Fitting a helical minibinder to an archaeal SIS domain protein

The site on this SIS domain-containing protein from a Thermoplasmatota archaeon posed a problem of mixed chemistry. Isoleucines and valines lay among polar side chains, positive charges and stretches of loop backbone. A binder had to cover the greasy parts without stranding polar groups that would otherwise be satisfied by water.

The target sequence: MLVDSVEHILDSIEYSFENLNCESIEETVEILTASNNIFVYGSGRSGLVGRTFAMRLMQLGLDSFFIGETITPAVKPGNCVFFVSKTGETQTAIQAAEIVKSRVNESNIIVLTASPESTLAGLGDVVIFLEGFGSEKNKKLAPLGTLFEDTAMIFLDGLIAVLMDELGEYEEDMKVRHPILI

The starting design, a 68-residue minibinder: GDEERAAEVEALAADGDLSEDDAQYLQSLAHYFGERADDDEDDKDALYYFSRALMAVFDYYQELAKNQ

Co-folded model of the target and the binder:
Amino acid sequence: MLVDSVEHILDSIEYSFENLNCESIEETVEILTASNNIFVYGSGRSGLVGRTFAMRLMQLGLDSFFIGETITPAVKPGNCVFFVSKTGETQTAIQAAEIVKSRVNESNIIVLTASPESTLAGLGDVVIFLEGFGSEKNKKLAPLGTLFEDTAMIFLDGLIAVLMDELGEYEEDMKVRHPILI
Amino acid sequence: GDEERAAEVEALAADGDLSEDDAQYLQSLAHYFGERADDDEDDKDALYYFSRALMAVFDYYQELAKNQ
Repeated sequence: MLVDSVEHILDSIEYSFENLNCESIEETVEILTASNNIFVYGSGRSGLVGRTFAMRLMQLGLDSFFIGETITPAVKPGNCVFFVSKTGETQTAIQAAEIVKSRVNESNIIVLTASPESTLAGLGDVVIFLEGFGSEKNKKLAPLGTLFEDTAMIFLDGLIAVLMDELGEYEEDMKVRHPILI
Repeated sequence: GDEERAAEVEALAADGDLSEDDAQYLQSLAHYFGERADDDEDDKDALYYFSRALMAVFDYYQELAKNQ
């Protein structure tokens, strides 16, 4: 059972990565490296994935914040707001995105989702589509959003490696910024 | 409980002159109602208070930035 579940999850991740859209990833890297502040949001386990991403961004020397849990600076034009939502129908994420769009001219909204036709994706300037999570058989080996969340986690760690290269930041540089309390 | 937290959201969101302590408390209320709304998508009151609180916190920090 354990090995079967792990293999199922890994197969799903591999499938998703074989189908990635390079242009959306390139746009994402450009936005993230050009943004003064990066605001991250997600709910439940997608929110936990988002928090790990925000931590790595901070370690890279990018000013990153998780909406609703930390004291955040104002969102300004040219800032990035990055959402993680499997369904793209997470109501709190949609409300947060709409608040940003109503209050900030020219923000860059990025949506990491399995649902490119969703409400949240429609609010995004860039949509990163992770594909391959529609099988009903998966519930016994990976319940709920597990396949998406694990794929998103590994995707975002890979994106951090791309950002390390783009920024000239390596493990020793990031280690200096590692929070002492974690 | 929830009725008291909801009343505090309305009172703080209606206040155009929040302190930083009020904004931080309001942010904690947004988190509380956001978790409730995520746990029960039929709880439209929780979603409303999440949105109300988050908008007020957002507006506080936007206004603070204008004065820097």

The binder faced the target with its second and third helices. A script chose the mutations and applied each set to the best design so far. Nothing was measured at the bench, and all structures and binding outcomes here are computational predictions.

1. The first candidate was F50L/F58L, both in the binder's third helix. F50 had rested against the target's T92 and Q95, and F58 among its V75, I99, V100, R103 and V104. Against the starting design, the pair likely lost on binding by a wide margin, and no reliable complex emerged. Leucine is hydrophobic but smaller than phenylalanine, so it may have left gaps, though neither mutation could be blamed alone.

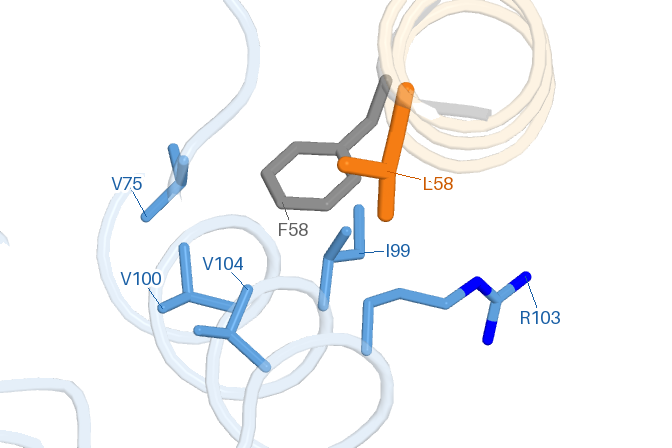
F58L, laid onto the earlier design's pose beside target V75, I99, V100, R103 and V104, with the old side chain gray, the new one orange and target residues blue. These views use one predicted model apiece and draw its polar contacts as dashes; some don't hold up in repeat predictions, and the text doesn't count them.

2. F58K replaced the same ring, nestled among the target's valines and I99, with a flexible, positively charged chain. The predicted binding call was a large loss. The binder could not be placed with confidence. Burying lysine in a greasy patch beside the target's positive R103 was probably costly, as was giving up the ring.

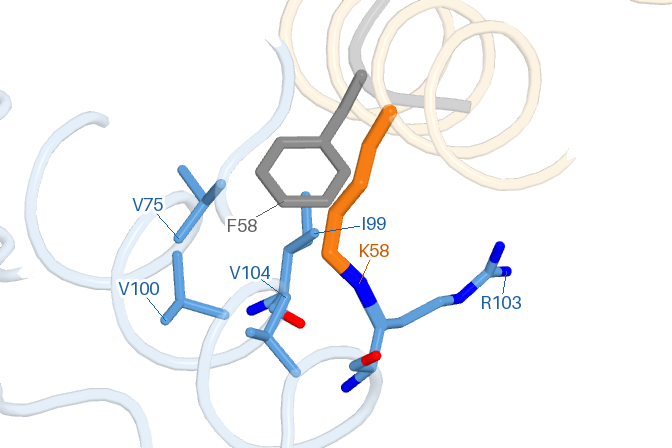
F58K with target V75, I99, V100, R103 and V104.

3. L54D changed a third-helix leucine that had touched the target's I67, A96 and I99. With this mutation, the complex was expected to form far less readily, and its geometry was left uncertain. Aspartate would have to shed water to sit among these nonpolar residues, with little to compensate its charge.

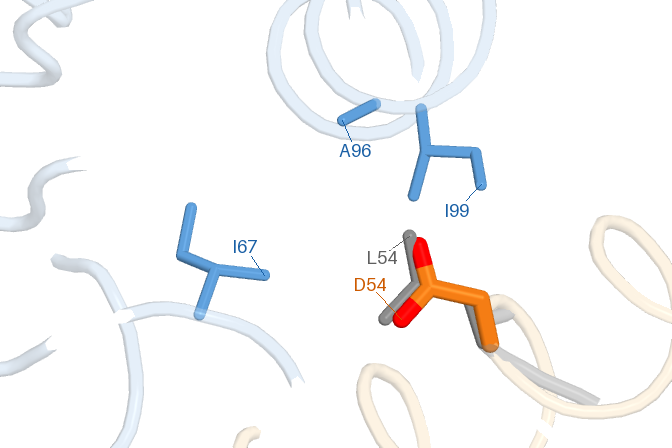
L54D, laid onto the earlier design's pose, with target I67, A96 and I99.

4. L47G/F58Y removed a third-helix side chain that had lain across the target's Q91, T92 and Q95, and added a hydroxyl to the binder's ring near target V100 and V104. This candidate likely bound much more weakly than the best design so far. It gave no dependable docking arrangement. Glycine could have cost both contact area and helix stability, or the hydroxyl could have suited the greasy patch poorly; the pairing left the cause open.

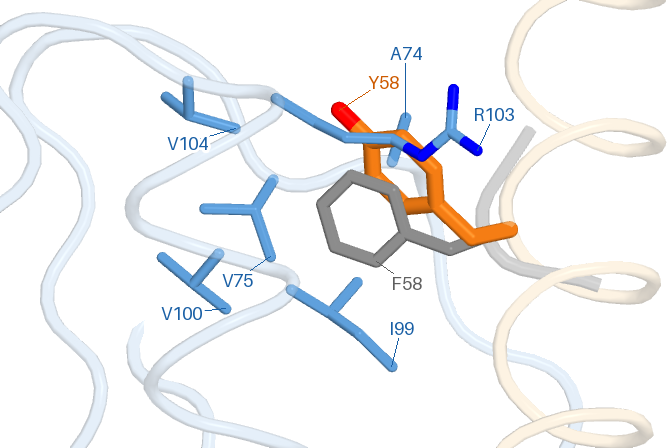
F58Y with target A74, V75, I99, V100, R103 and V104.

5. L54N put a neutral amide in place of the leucine touching the target's I67, A96 and I99. The computed verdict on binding was a large loss, again without a trustworthy complex. Since aspartate and asparagine both fared badly, charge alone was an unlikely explanation. The position seemed to need leucine's nonpolar bulk.

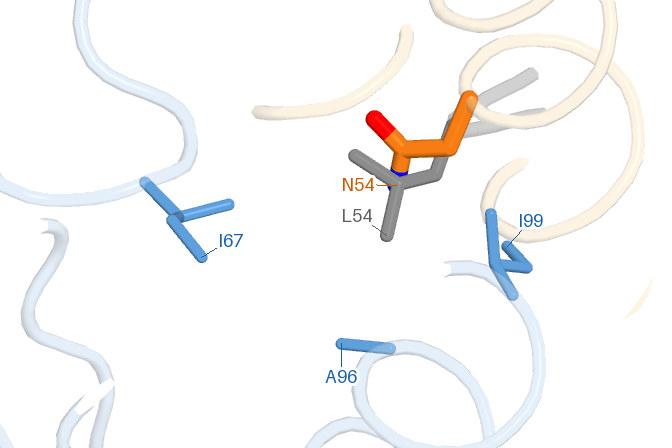
L54N with target I67, A96 and I99.

6. L47N changed only the binder leucine lying over the target's Q91, T92 and Q95. The complex was predicted to form less readily, and no convincing placement was found. Those target residues are polar, but they also have carbon surfaces, which leucine probably covered better than asparagine could. Asparagine is also less at home in a helix.

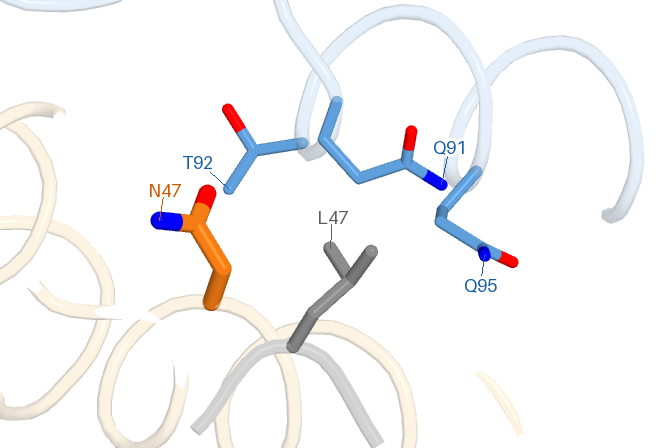
L47N with target Q91, T92 and Q95.

7. A56T altered a third-helix alanine that had made no consistent contact with the target. Against the best design so far, it likely tied on binding. Threonine stayed clear of the target too, which probably explained the indifference. The mutation was not kept.

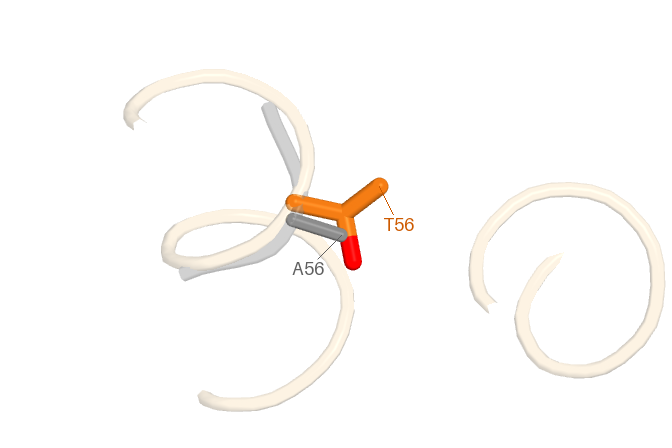
A56T, with no target residue near enough to be drawn.

8. D59N neutralized a third-helix aspartate that had formed a salt bridge with the target's R103. The predicted call for binding was a loss, and the binder's position became uncertain. Asparagine keeps roughly the same shape and can still hydrogen-bond, so the missing negative charge was the likely cause.

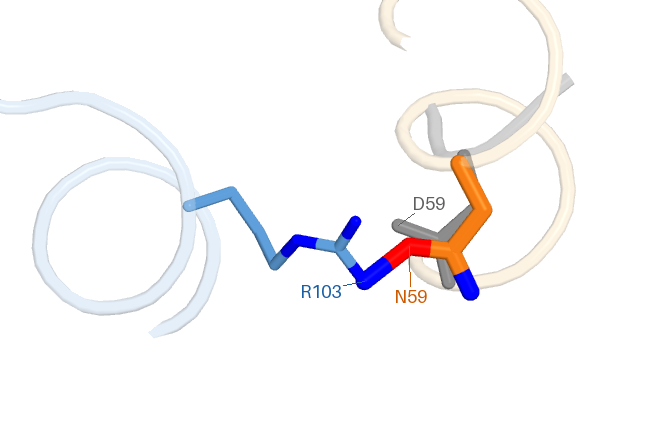
D59N with target R103.

9. D59L exchanged that same partner of the target's R103 for a hydrophobic side chain. The modelled complex was expected to form less readily, and its arrangement could not be trusted. Leucine might lean on an arginine's carbon chain, but it cannot pair with the charge. Both replacements thus pointed to the value of the salt bridge.

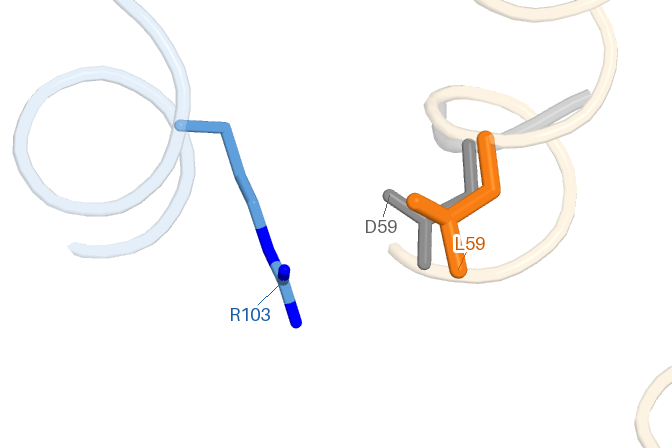
D59L with target R103.

10. K44T/Y61L changed two third-helix residues: K44 had no lasting target contact, while Y61 had leaned on the target's loop residue I71. The pair likely won on binding by a wide margin and became the best design so far. T44 remained out of contact. L61 touched target I71, T72 and V75, and its backbone hydrogen-bonded to that of V75. The binder's F58 traded target V75 and I99 for F39, while its Q62 gained contact with V75 and a hydrogen bond to R103's backbone. The binder's S51 no longer nestled against target Q95. A smaller residue at 61 may have let the helix settle closer to the loop, although a contribution from K44T could not be excluded.

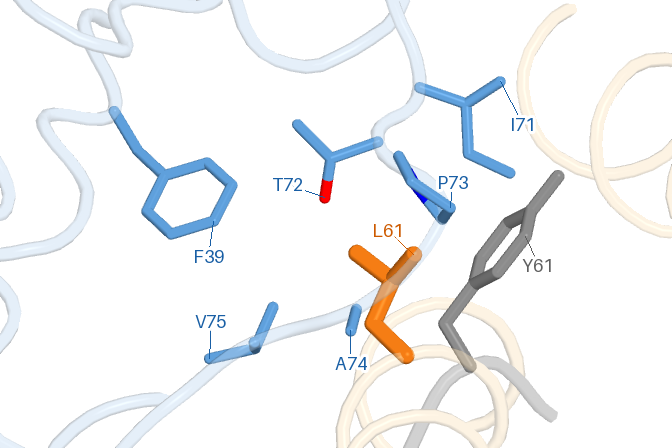
Y61L with target F39, I71, T72, P73, A74 and V75.

11. A30I, added to that design, enlarged a second-helix alanine that had not steadily reached the target. The computed binding call was a gain, and the mutation was carried forward. I30 met the target's G68. The binder's F50 also shifted from target Q95 to Y41, and its L54 lost touch with I67. Glycine leaves a loop's backbone exposed, and isoleucine plausibly covered surface there that alanine was too short to reach.

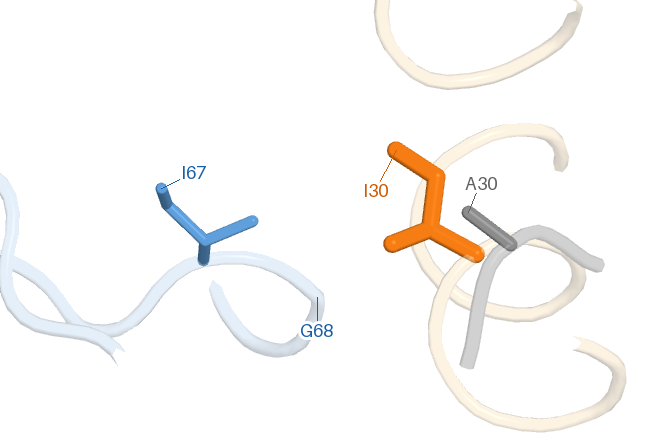
A30I with target I67 and G68.

12. L61G removed the binder side chain now touching the target's T72 and V75, at the position bonded to V75's backbone. The complex was predicted to form more readily, making this the best design so far. G61 kept the backbone hydrogen bond. The binder's V57 and Y60 now reached target T72, and its Q27 hydrogen-bonded to that threonine. Glycine usually destabilizes a helix, but here it probably made room for its neighbors to approach the loop, consistent with the earlier move from tyrosine to leucine.

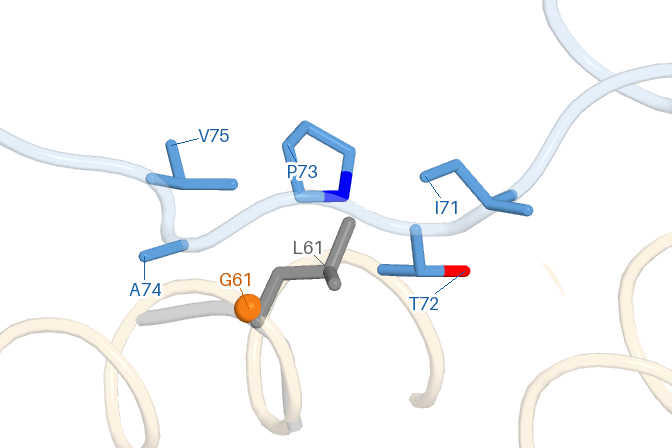
L61G with target I71, T72, P73, A74 and V75.

13. A65E placed an acid near the end of the binder's third helix, where alanine had sat against the target's A74 and K76. It likely lost heavily on binding against the best design so far, even though E65 formed a salt bridge with K76. The binder's V57 and Y60 let go of target T72, its F58 moved from V104 back to V75 and I99, and its F50 regained Q95. The larger side chain may have pushed the helix out of its close fit, costing more than the ion pair returned.

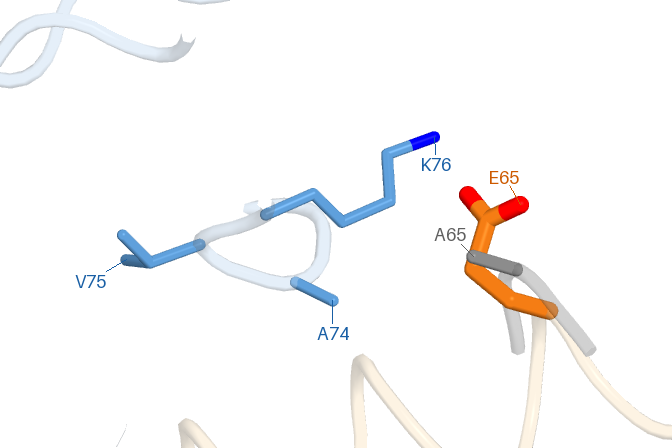
A65E with target A74, V75 and K76.

14. D38K reversed the charge of a second-helix aspartate that had touched and hydrogen-bonded to the target's S43 and T92, including T92's backbone. The predicted effect on binding was a loss. K38 lay against target S43 and G44 but made none of those hydrogen bonds. A carboxylate can accept bonds from hydroxyls and backbone amides, whereas lysine's amine only donates, which probably made it a poor substitute.

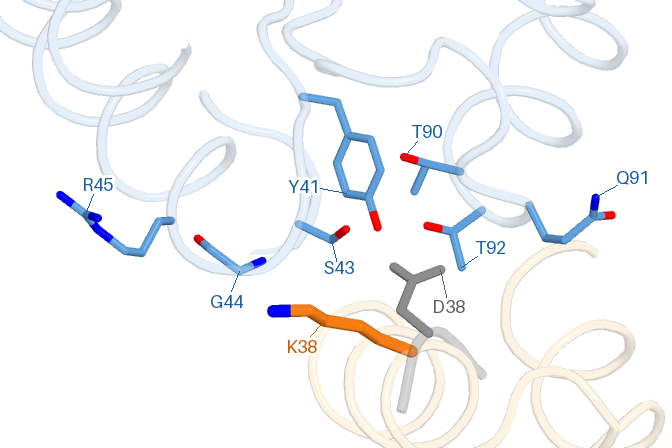
D38K with target Y41, S43, G44, R45, T90, Q91 and T92.

15. G34Y put a large ring on the binder's second helix, where glycine had only grazed the target's Y41 and T92. The complex was expected to form far less readily, and no credible arrangement emerged. Glycine's faint contact may have concealed a tight space with no room for tyrosine.

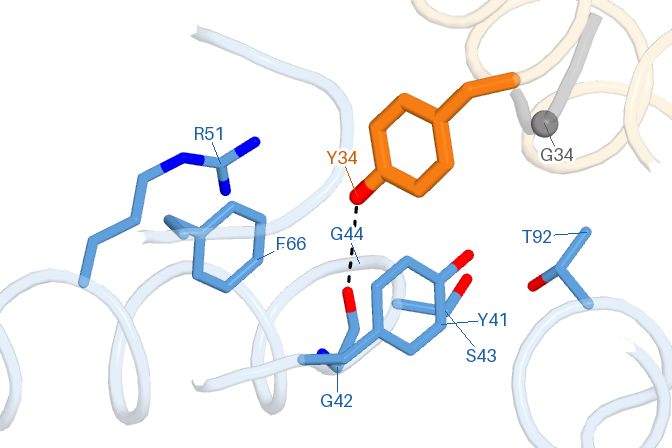
G34Y with target Y41, G42, S43, G44, R51, F66 and T92.

The best design overall was candidate 12, carrying A30I/K44T/Y61G relative to the start. It had a confidently modelled interface and was predicted to bind far better than the starting design.

Its sequence: GDEERAAEVEALAADGDLSEDDAQYLQSLIHYFGERADDDEDDTDALYYFSRALMAVFDYGQELAKNQ

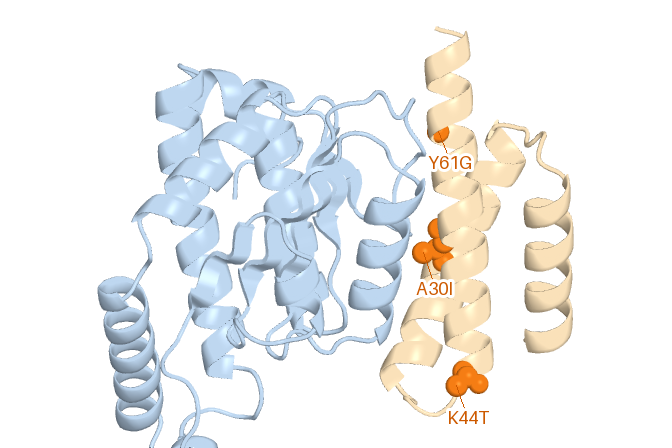
The whole final complex, with the target pale blue, the binder pale orange and side chains that differ from the start shown as orange spheres.

For this target, the predictions favored a hydrophobic stripe along the binder's third helix: L47 over target Q91, T92 and Q95, L54 against A96 and I99, and F58 against F39, V100 and V104. The binder's F50 and M55 extended that stripe, though neither was tested alone. Two acids supported it, D38 accepting hydrogen bonds from target S43 and T92, and D59 pairing with R103. Isoleucine at binder position 30 added cover over target G68.

Elsewhere, the predictions favored leaving room. Glycine at binder position 61 and alanine at 65 suited the target loop from T72 to K76, and glycine was preferred to tyrosine at 34. They argued against polar replacements in the stripe, against giving up either acid, and against adding bulk where the chains already ran close, even when it brought a new salt bridge.